The target is a bacterial addiction module antidote protein of the HigA family, the antitoxin half of a toxin-antitoxin pair.

Target sequence: MAKFGEAALTRPGHPGPYIRAQVLDRFDLSVTDAAEAVGITRAAFSAFLNGRASLSADMALRIEKAFAISMAQLMHMQCDYDIAQAQAREGEISVPRFIPSQRPPNQPGLFEQKGDRK

The site spans several helices and their connecting loops. It offers an acidic stretch (D25, D28, D33, E36), several arginines (R20, R42, R52), and a patch of small or neutral side chains (A43, S46, A47, N50). The binder is a 91-residue minibinder that meets it with two helices.

Starting binder sequence: MSAEERIRARHRRRLEKLERQFLRSEREYVQGARERPHEFSGRLPHMPPEEQERYIEEEVAEFMRDNGRDFERDLRKAERRYDRDLAELRA

Predicted starting complex, target first:
């Protein structure tokens, strides 16, 4: 197994499929019933469950209140998922490291102040 | 109304609700994708307009597939609940 394959296998998944397994399948709840339990539309909850929408803190709190699953755990899963997705797109983003100037601060100069307007 | 007839009526109302909510979900998602695509996806500002249209079309298609699978799962769950209710009545 290549090292990349092992890293990919250990990355956490989106919290949506986890909630489906731990709540909907465990309690035999429909998407409709679960969405009602947390007080959101079925469309929004379905998108979340299938990994198409990110978990908000509001939704995580609703899930914790309704189903006693830690909102902190769920937000960490979402954060780890977002990090993995961003890392997969690393090559599409070109941002150089900011390098601070070594010049003395602020000699009066035409560019030091907000001078581009007018 | 007999106990069995009450269980059957509840099951019928359940199925009607599931279908209503399934269809509403499709309408709301498609409408949102057409009217407010920026709220639909955080990736859109970073791609050309031509790609944005294709991306939205693919997202809608994938939602429709996922929504259909969820509807089928929900129907199976409702059927199991109905079977349990009948079994409890007859035991």
């Amino acid at each position: 197994m290549a090292k990349f394959g092992e890293a990919a296998l250990t990355r956490p998944g989106h919290p949506g499929p986890y909630i489906r397994a731990q709540v909907l399948d465990r309690f035999d709840l429909s998407v409709t019933d679960a969405a009602e339990a947390v007080g959101i539309t079925r469309a929004a909850f379905s998108a979340f469950l299938n990994g198409r929408a990110s978990l908000s803190a509001d939704m995580a709190l609703r899930i914790e209140k309704a189903f006693a699953i830690s909102m902190a755990q769920l937000m960490h899963m979402q954060c780890d998922y977002d990090i993995a997705q961003a890392q997969a797109r690393e090559g599409e983003i070109s941002v150089p490291r900011f390098i601070p100037s070594q010049r003395p601060p602020n000699q009066p100069g035409l560019f030091e102040q907000k001078g581009d307007r007018k | 109304m007999s106990a069995e007839e009450r269980i059957r009526a509840r099951h019928r109302r359940r199925l009607e609700k599931l279908e209503r909510q399934f269809l509403r979900s499709e309408r709301e998602y498609v409408q949102g994708a057409r009217e407010r695509p920026h709220e639909f996806s955080g990736r859109l500002p970073h791609m050309p307009p031509e790609e944005q249209e294709r991306y939205i079309e693919e997202e809608v298609a994938e939602f429709m597939r996922d929504n259909g699978r969820d509807f089928e799962r929900d129907l199976r769950k409702a059927e199991r609940r109905y079977d349990r209710d009948l079994a409890e009545l007859r035991a």

Nothing here has been assayed: every structure and every effect on binding is a model's prediction. Mutations are always in the binder, and each variant is built on the best design so far, called the working design.

## Variant 1: S25I

Compared with the starting design, S25I produces far looser predicted binding. Binder S25, in helix 1, hydrogen bonds to target R42 and rests against target A43. With isoleucine, the binder cannot be placed reliably, suggesting that a larger, branched side chain fits poorly here. Serine stays.

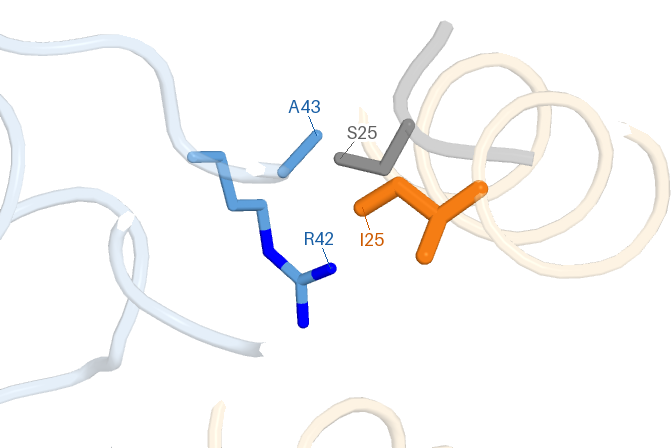
S25I beside target R42 and A43, with the old side chain in gray, the new one in orange and target residues in blue. The close-ups each come from a single predicted structure, whose polar contacts are dashed; the text goes by what most predictions agree on, which may be fewer bonds.

## Variant 2: K77Y

Given K77Y, the variant is expected to fall short of the working design. In helix 2, binder K77 forms a salt bridge with target D25 and hydrogen bonds to the target backbone at L24 and L29. Tyrosine hydrogen bonds to D25 but gives up the charge and the backbone bonds. A new salt bridge from binder R73 to target D25 apparently does not compensate, and K77 is retained.

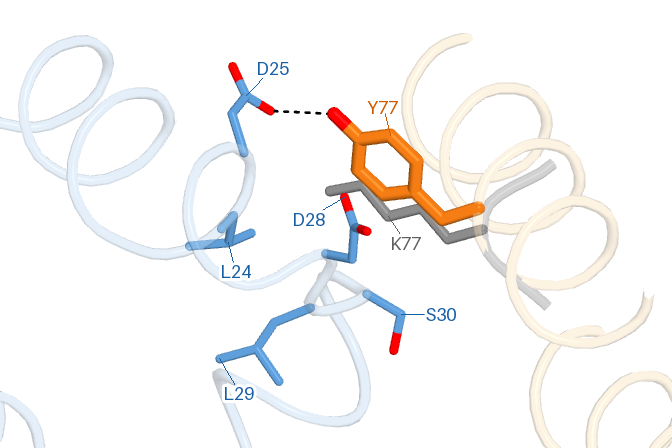
K77Y with target L24, D25, D28, L29 and S30.

## Variant 3: D66L

The modelled interface for D66L is likely better than that of the working design. Leucine trades a helix 2 salt bridge to target R52 for packing against that arginine, and keeps contact with target N50. Binder E62 also loses its salt bridge to R52, while binder F63 settles against target A43 and A47. Nonpolar packing seems worth more here than the lost charge pairs. D66L is carried forward.

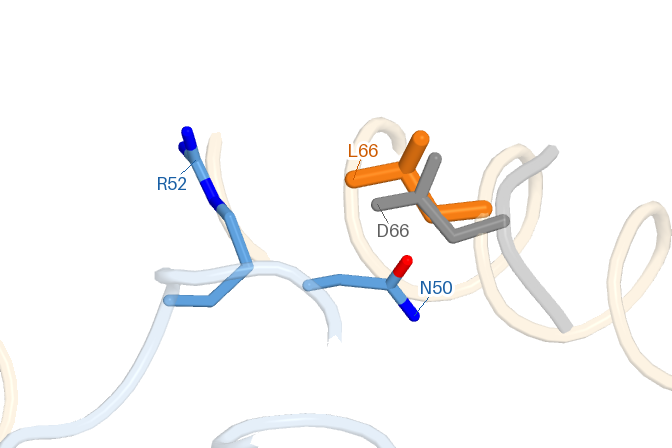
D66L with target N50 and R52.

## Variant 4: S25A

Relative to the working design, S25A is predicted to bind about the same. At this stage binder S25 simply lies against target R42 and A43, and alanine does likewise, so small size may matter more than the hydroxyl. The working design keeps serine.

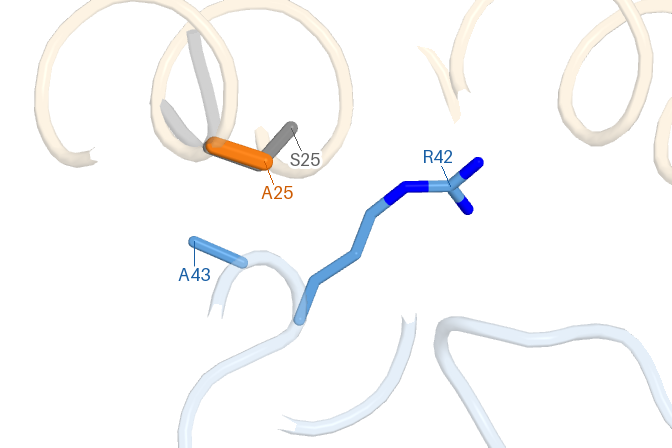
S25A with target R42 and A43.

## Variant 5: R43K

R43K produces looser computed binding than the working design. Binder R43, in the loop, lies against target R89 despite their like charges and forms a salt bridge with target E92. Lysine holds neither contact. Arginine's flat guanidinium group can stack on another arginine, which may explain why charge alone is insufficient. R43 stays.

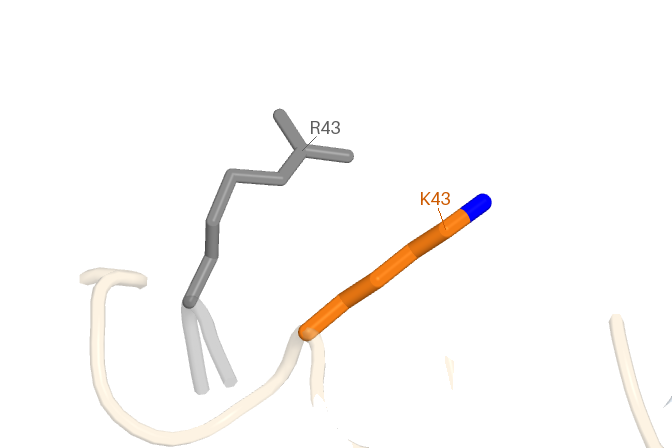
R43K, with the old binder laid onto the new pose and no target residue close enough to draw.

## Variant 6: F22W+S25Y+L66I+R80A

Given F22W+S25Y+L66I+R80A, the variant is expected to fall far short of the working design. No dependable binding arrangement emerges. The mutations enlarge two side chains near target R42, reshape the one against target N50 and R52, and remove a salt bridge partner of target D28. Crowding at binder position 25 is plausible, but no single cause is isolated. None is kept.

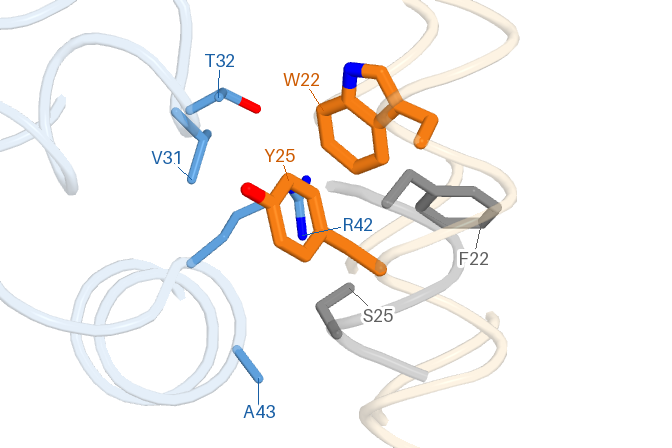
S25Y and F22W with target V31, T32, R42 and A43.

## Variant 7: K17E

The predicted interface for K17E is likely far worse than that of the working design. Binder K17, in helix 1, touches target T32 and pairs with target E36. Glutamate makes no lasting contact, probably because this acidic surface repels it. Binder R14 gains a salt bridge to target D33, but the variant is dropped.

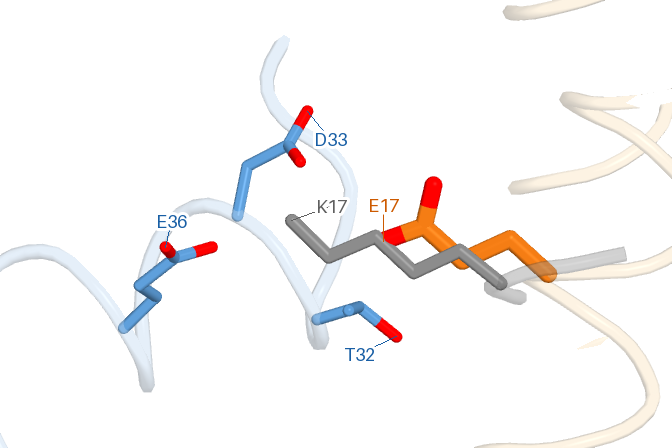
K17E with target T32, D33 and E36.

## Variant 8: G42N

Relative to the working design, G42N is predicted to bind better. Neither residue at this binder loop position makes steady contact with the target. Binder R14 gains a salt bridge to target D33, but that also happens with K17E, so the contacts do not clearly explain the gain. G42N joins D66L in the working design.

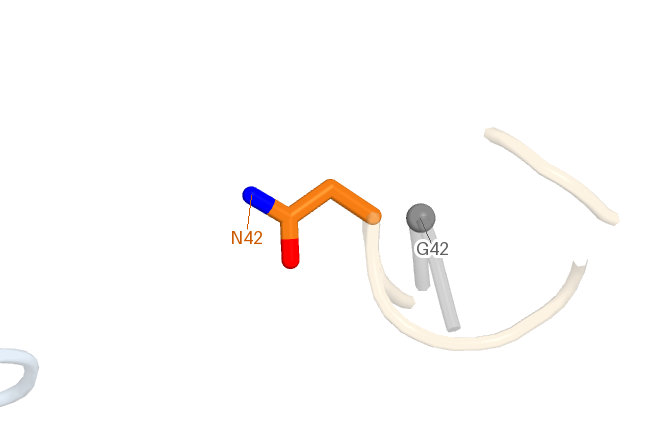
G42N, with no target residue close enough to draw.

## Variant 9: K17L+E28R+F63M+R80P

K17L+E28R+F63M+R80P produces far looser predicted binding than the working design. The complex cannot be modelled with confidence. The original side chains supply salt bridges to target E36 and D28 and packing against target T32, T41, S46 and A47. Proline may also disrupt helix 2, though the effects cannot be separated. All are discarded.

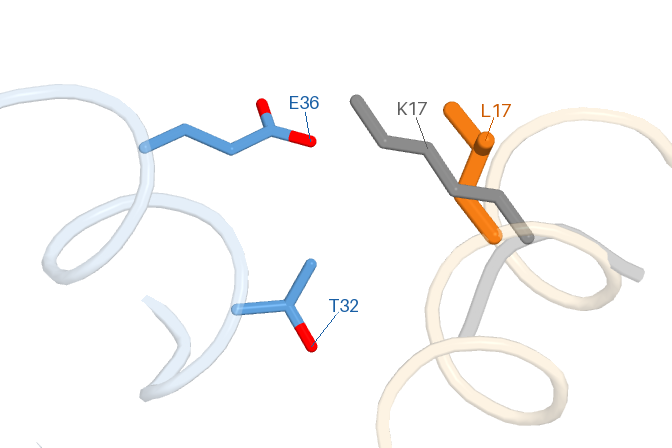
K17L near target T32 and E36, with the variant laid onto the earlier design's pose.

## Variant 10: Q52E

Given Q52E, the variant is expected to bind less well than the working design. Binder position 52, in helix 2, has no persistent target contact before or after, so the contacts leave this result unexplained. Glutamine stays.

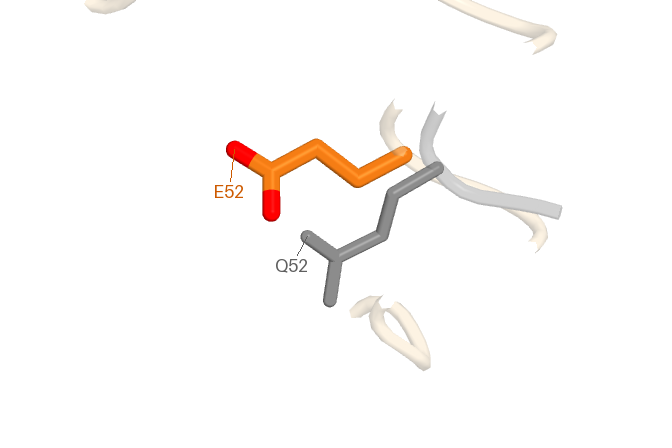
Q52E, with no target residue near enough to show.

## Variant 11: Q21E

The computed interface for Q21E is likely on a par with that of the working design. Both side chains rest on target T32 from helix 1. Binder K17 gains a salt bridge to target D33 without evident benefit, and the mutation is not adopted here.

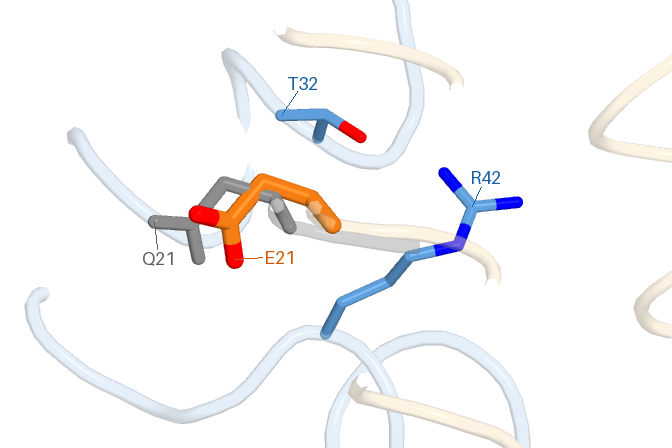
Q21E with target T32 and R42.

## Variant 12: I7V+K17R+Q21E+N67D

Relative to the working design, I7V+K17R+Q21E+N67D is predicted to bind better. Binder R17 pairs with target D33 as well as E36. Binder D67 keeps the hydrogen bond to target S46 and adds a salt bridge to target R42, while binder D74 loses its own to that arginine. Binder S25 gains a hydrogen bond to the backbone of target A43.

Binder E21 still touches target T32, and binder V7 makes no steady contact. Better charge matching at positions 17 and 67 is a reasonable explanation, but neither mutation is tested alone. The whole set is carried forward.

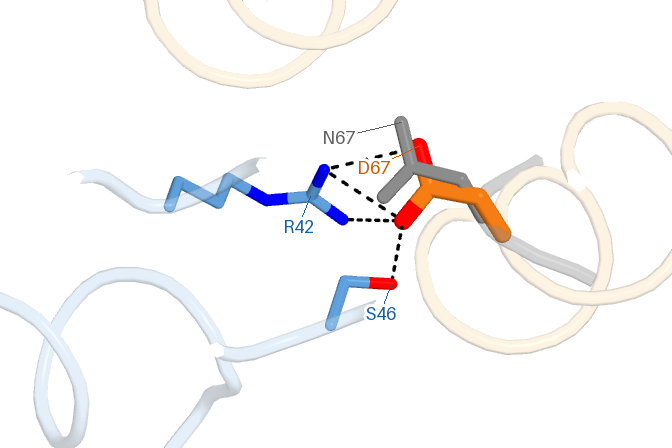
N67D with target R42 and S46.

## Variant 13: L18I

L18I produces looser modelled binding than the working design. Binder L18, in helix 1, only grazes target S30 and T32, and isoleucine loses even that. Binder S25 loses its packing on target R42 and its bond to the A43 backbone, while binder F40 and N42 gain contacts. Branching near the backbone may shift how the helix sits. Leucine stays.

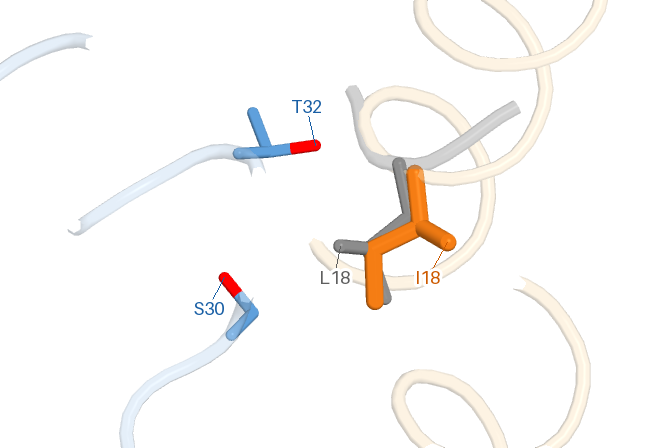
L18I with target S30 and T32.

## Variant 14: R43E

Given R43E, the variant is expected to fall short of the working design. Glutamate might seem a natural partner for target R89, yet it forms no stable contact and the arginine's packing is lost. As with R43K, this suggests that arginine's shape outweighs the like-charge repulsion. Binder R43 is retained.

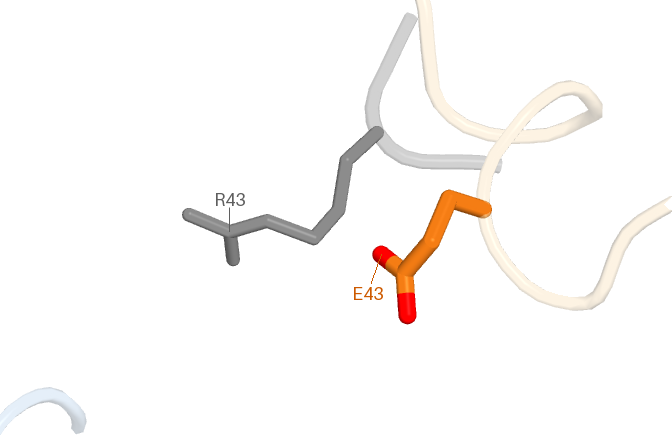
R43E, with the old binder laid onto the new pose and no target residue near enough to show.

## Variant 15: S25L

The predicted interface for S25L is likely worse than that of the working design. Leucine still touches target R42 and A43 but loses serine's hydrogen bonds to them, and binder F22 comes away from R42. Since alanine is tolerated in an earlier design and isoleucine is not, bulk is probably part of the problem. Serine stays.

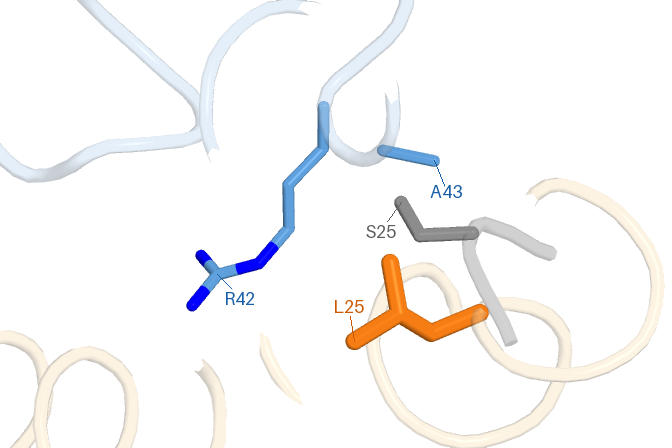
S25L with target R42 and A43.

## Variant 16: E28Q+E59A+R73M+D74E

Relative to the working design, E28Q+E59A+R73M+D74E is predicted to bind far worse. The binder finds no reliable placement. E59A removes a salt bridge to target R52, and D74E lengthens a side chain bonded to the backbone of target V31. E28Q alters a marginal contact, and R73M removes a like charge near target R20. The cause remains unresolved, and none is kept.

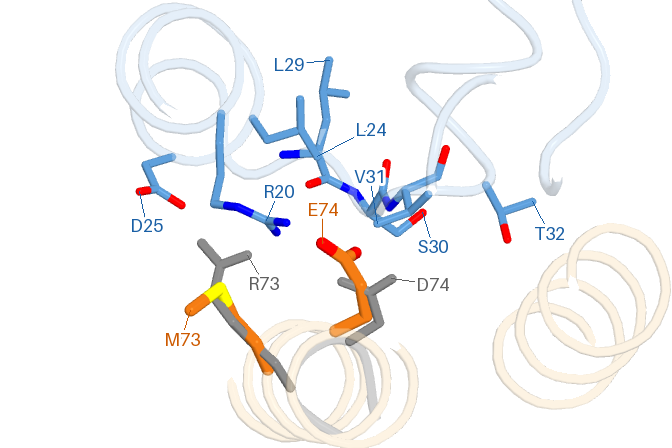
D74E and R73M near target R20, D25, S30 and V31, with the variant laid onto the earlier design's pose.

## Variant 17: R43K+F63Y+R73S+D74E

R43K+F63Y+R73S+D74E produces far looser computed binding than the working design. Binder K43 and S73 make no lasting contacts, and binder Y63 touches target A43 in place of A47. Binder E74 keeps the backbone bond to target V31 and pairs with target R42, but binder S25 loses its hydrogen bonds to R42 and A43. R43K, unfavorable alone, probably contributes. The set is rejected.

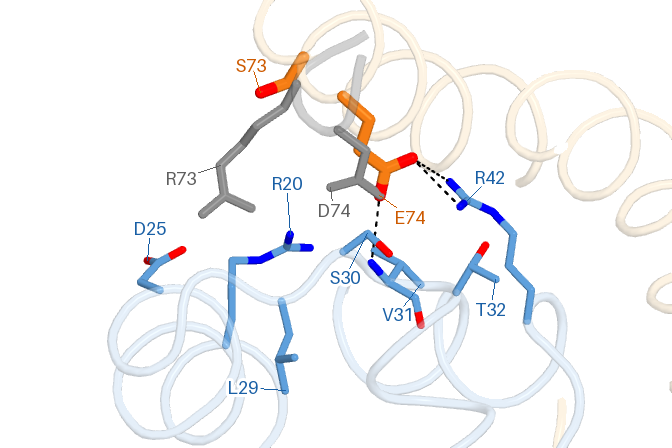
D74E and R73S near target R20, S30, V31 and R42.

## Variant 18: R14K

Given R14K, the variant is expected to roughly equal the working design. Binder R14, in helix 1, has no steady target contact by this stage, and lysine only brushes target D33, consistent with a peripheral position. Arginine stays.

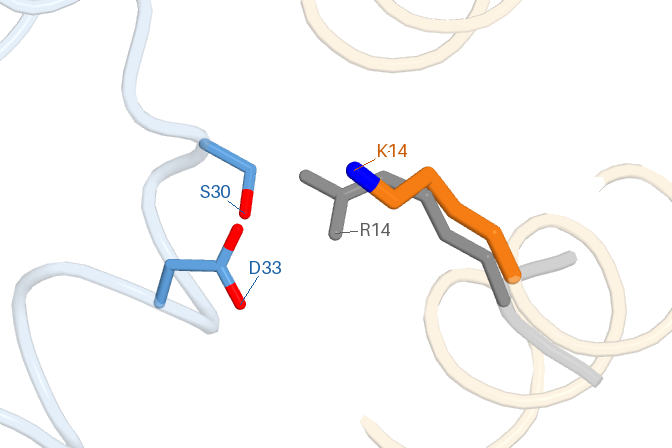
R14K with target S30 and D33.

## The final design

The best design is variant 12, which carries I7V+K17R+Q21E+G42N+D66L+N67D relative to the start. It is predicted to bind far better than the starting design, and its interface is modelled with confidence.

Final binder sequence: MSAEERVRARHRRRLERLEREFLRSEREYVQGARERPHEFSNRLPHMPPEEQERYIEEEVAEFMRLDGRDFERDLRKAERRYDRDLAELRA

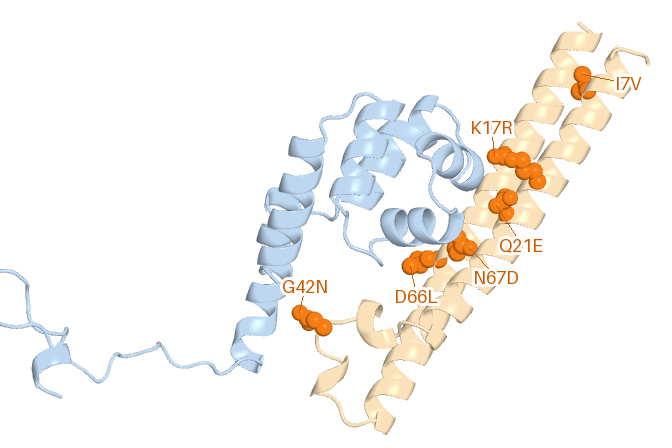
The whole final complex, with the target in pale blue, the binder in pale orange and side chains that differ from the start as orange spheres.

## What this target wants

On binder helix 1, the predictions favor a positive side chain at 17, facing target D33 and E36, and a small one at 25, against target R42 and A43. In the binder loop they favor arginine at 43 and, for unclear reasons, asparagine over glycine at 42.

On helix 2, they favor leucine at 66 against target N50 and R52, with binder F63 packing nearby, and lysine at 77 to bond with the target backbone. The best design also sets acidic residues at 59, 67 and 70 against target R52, R42 and R20, and binder R84 against target D28, although these pairings are not tested individually.

The predictions argue against bulk at binder position 25, negative charge at 17, isoleucine at 18, glutamate at 52, tyrosine at 77, and lysine or glutamate at 43. Charge matching is a useful first guide on this target, but at positions 43 and 66 the predictions appear to favor close packing over an opposite charge.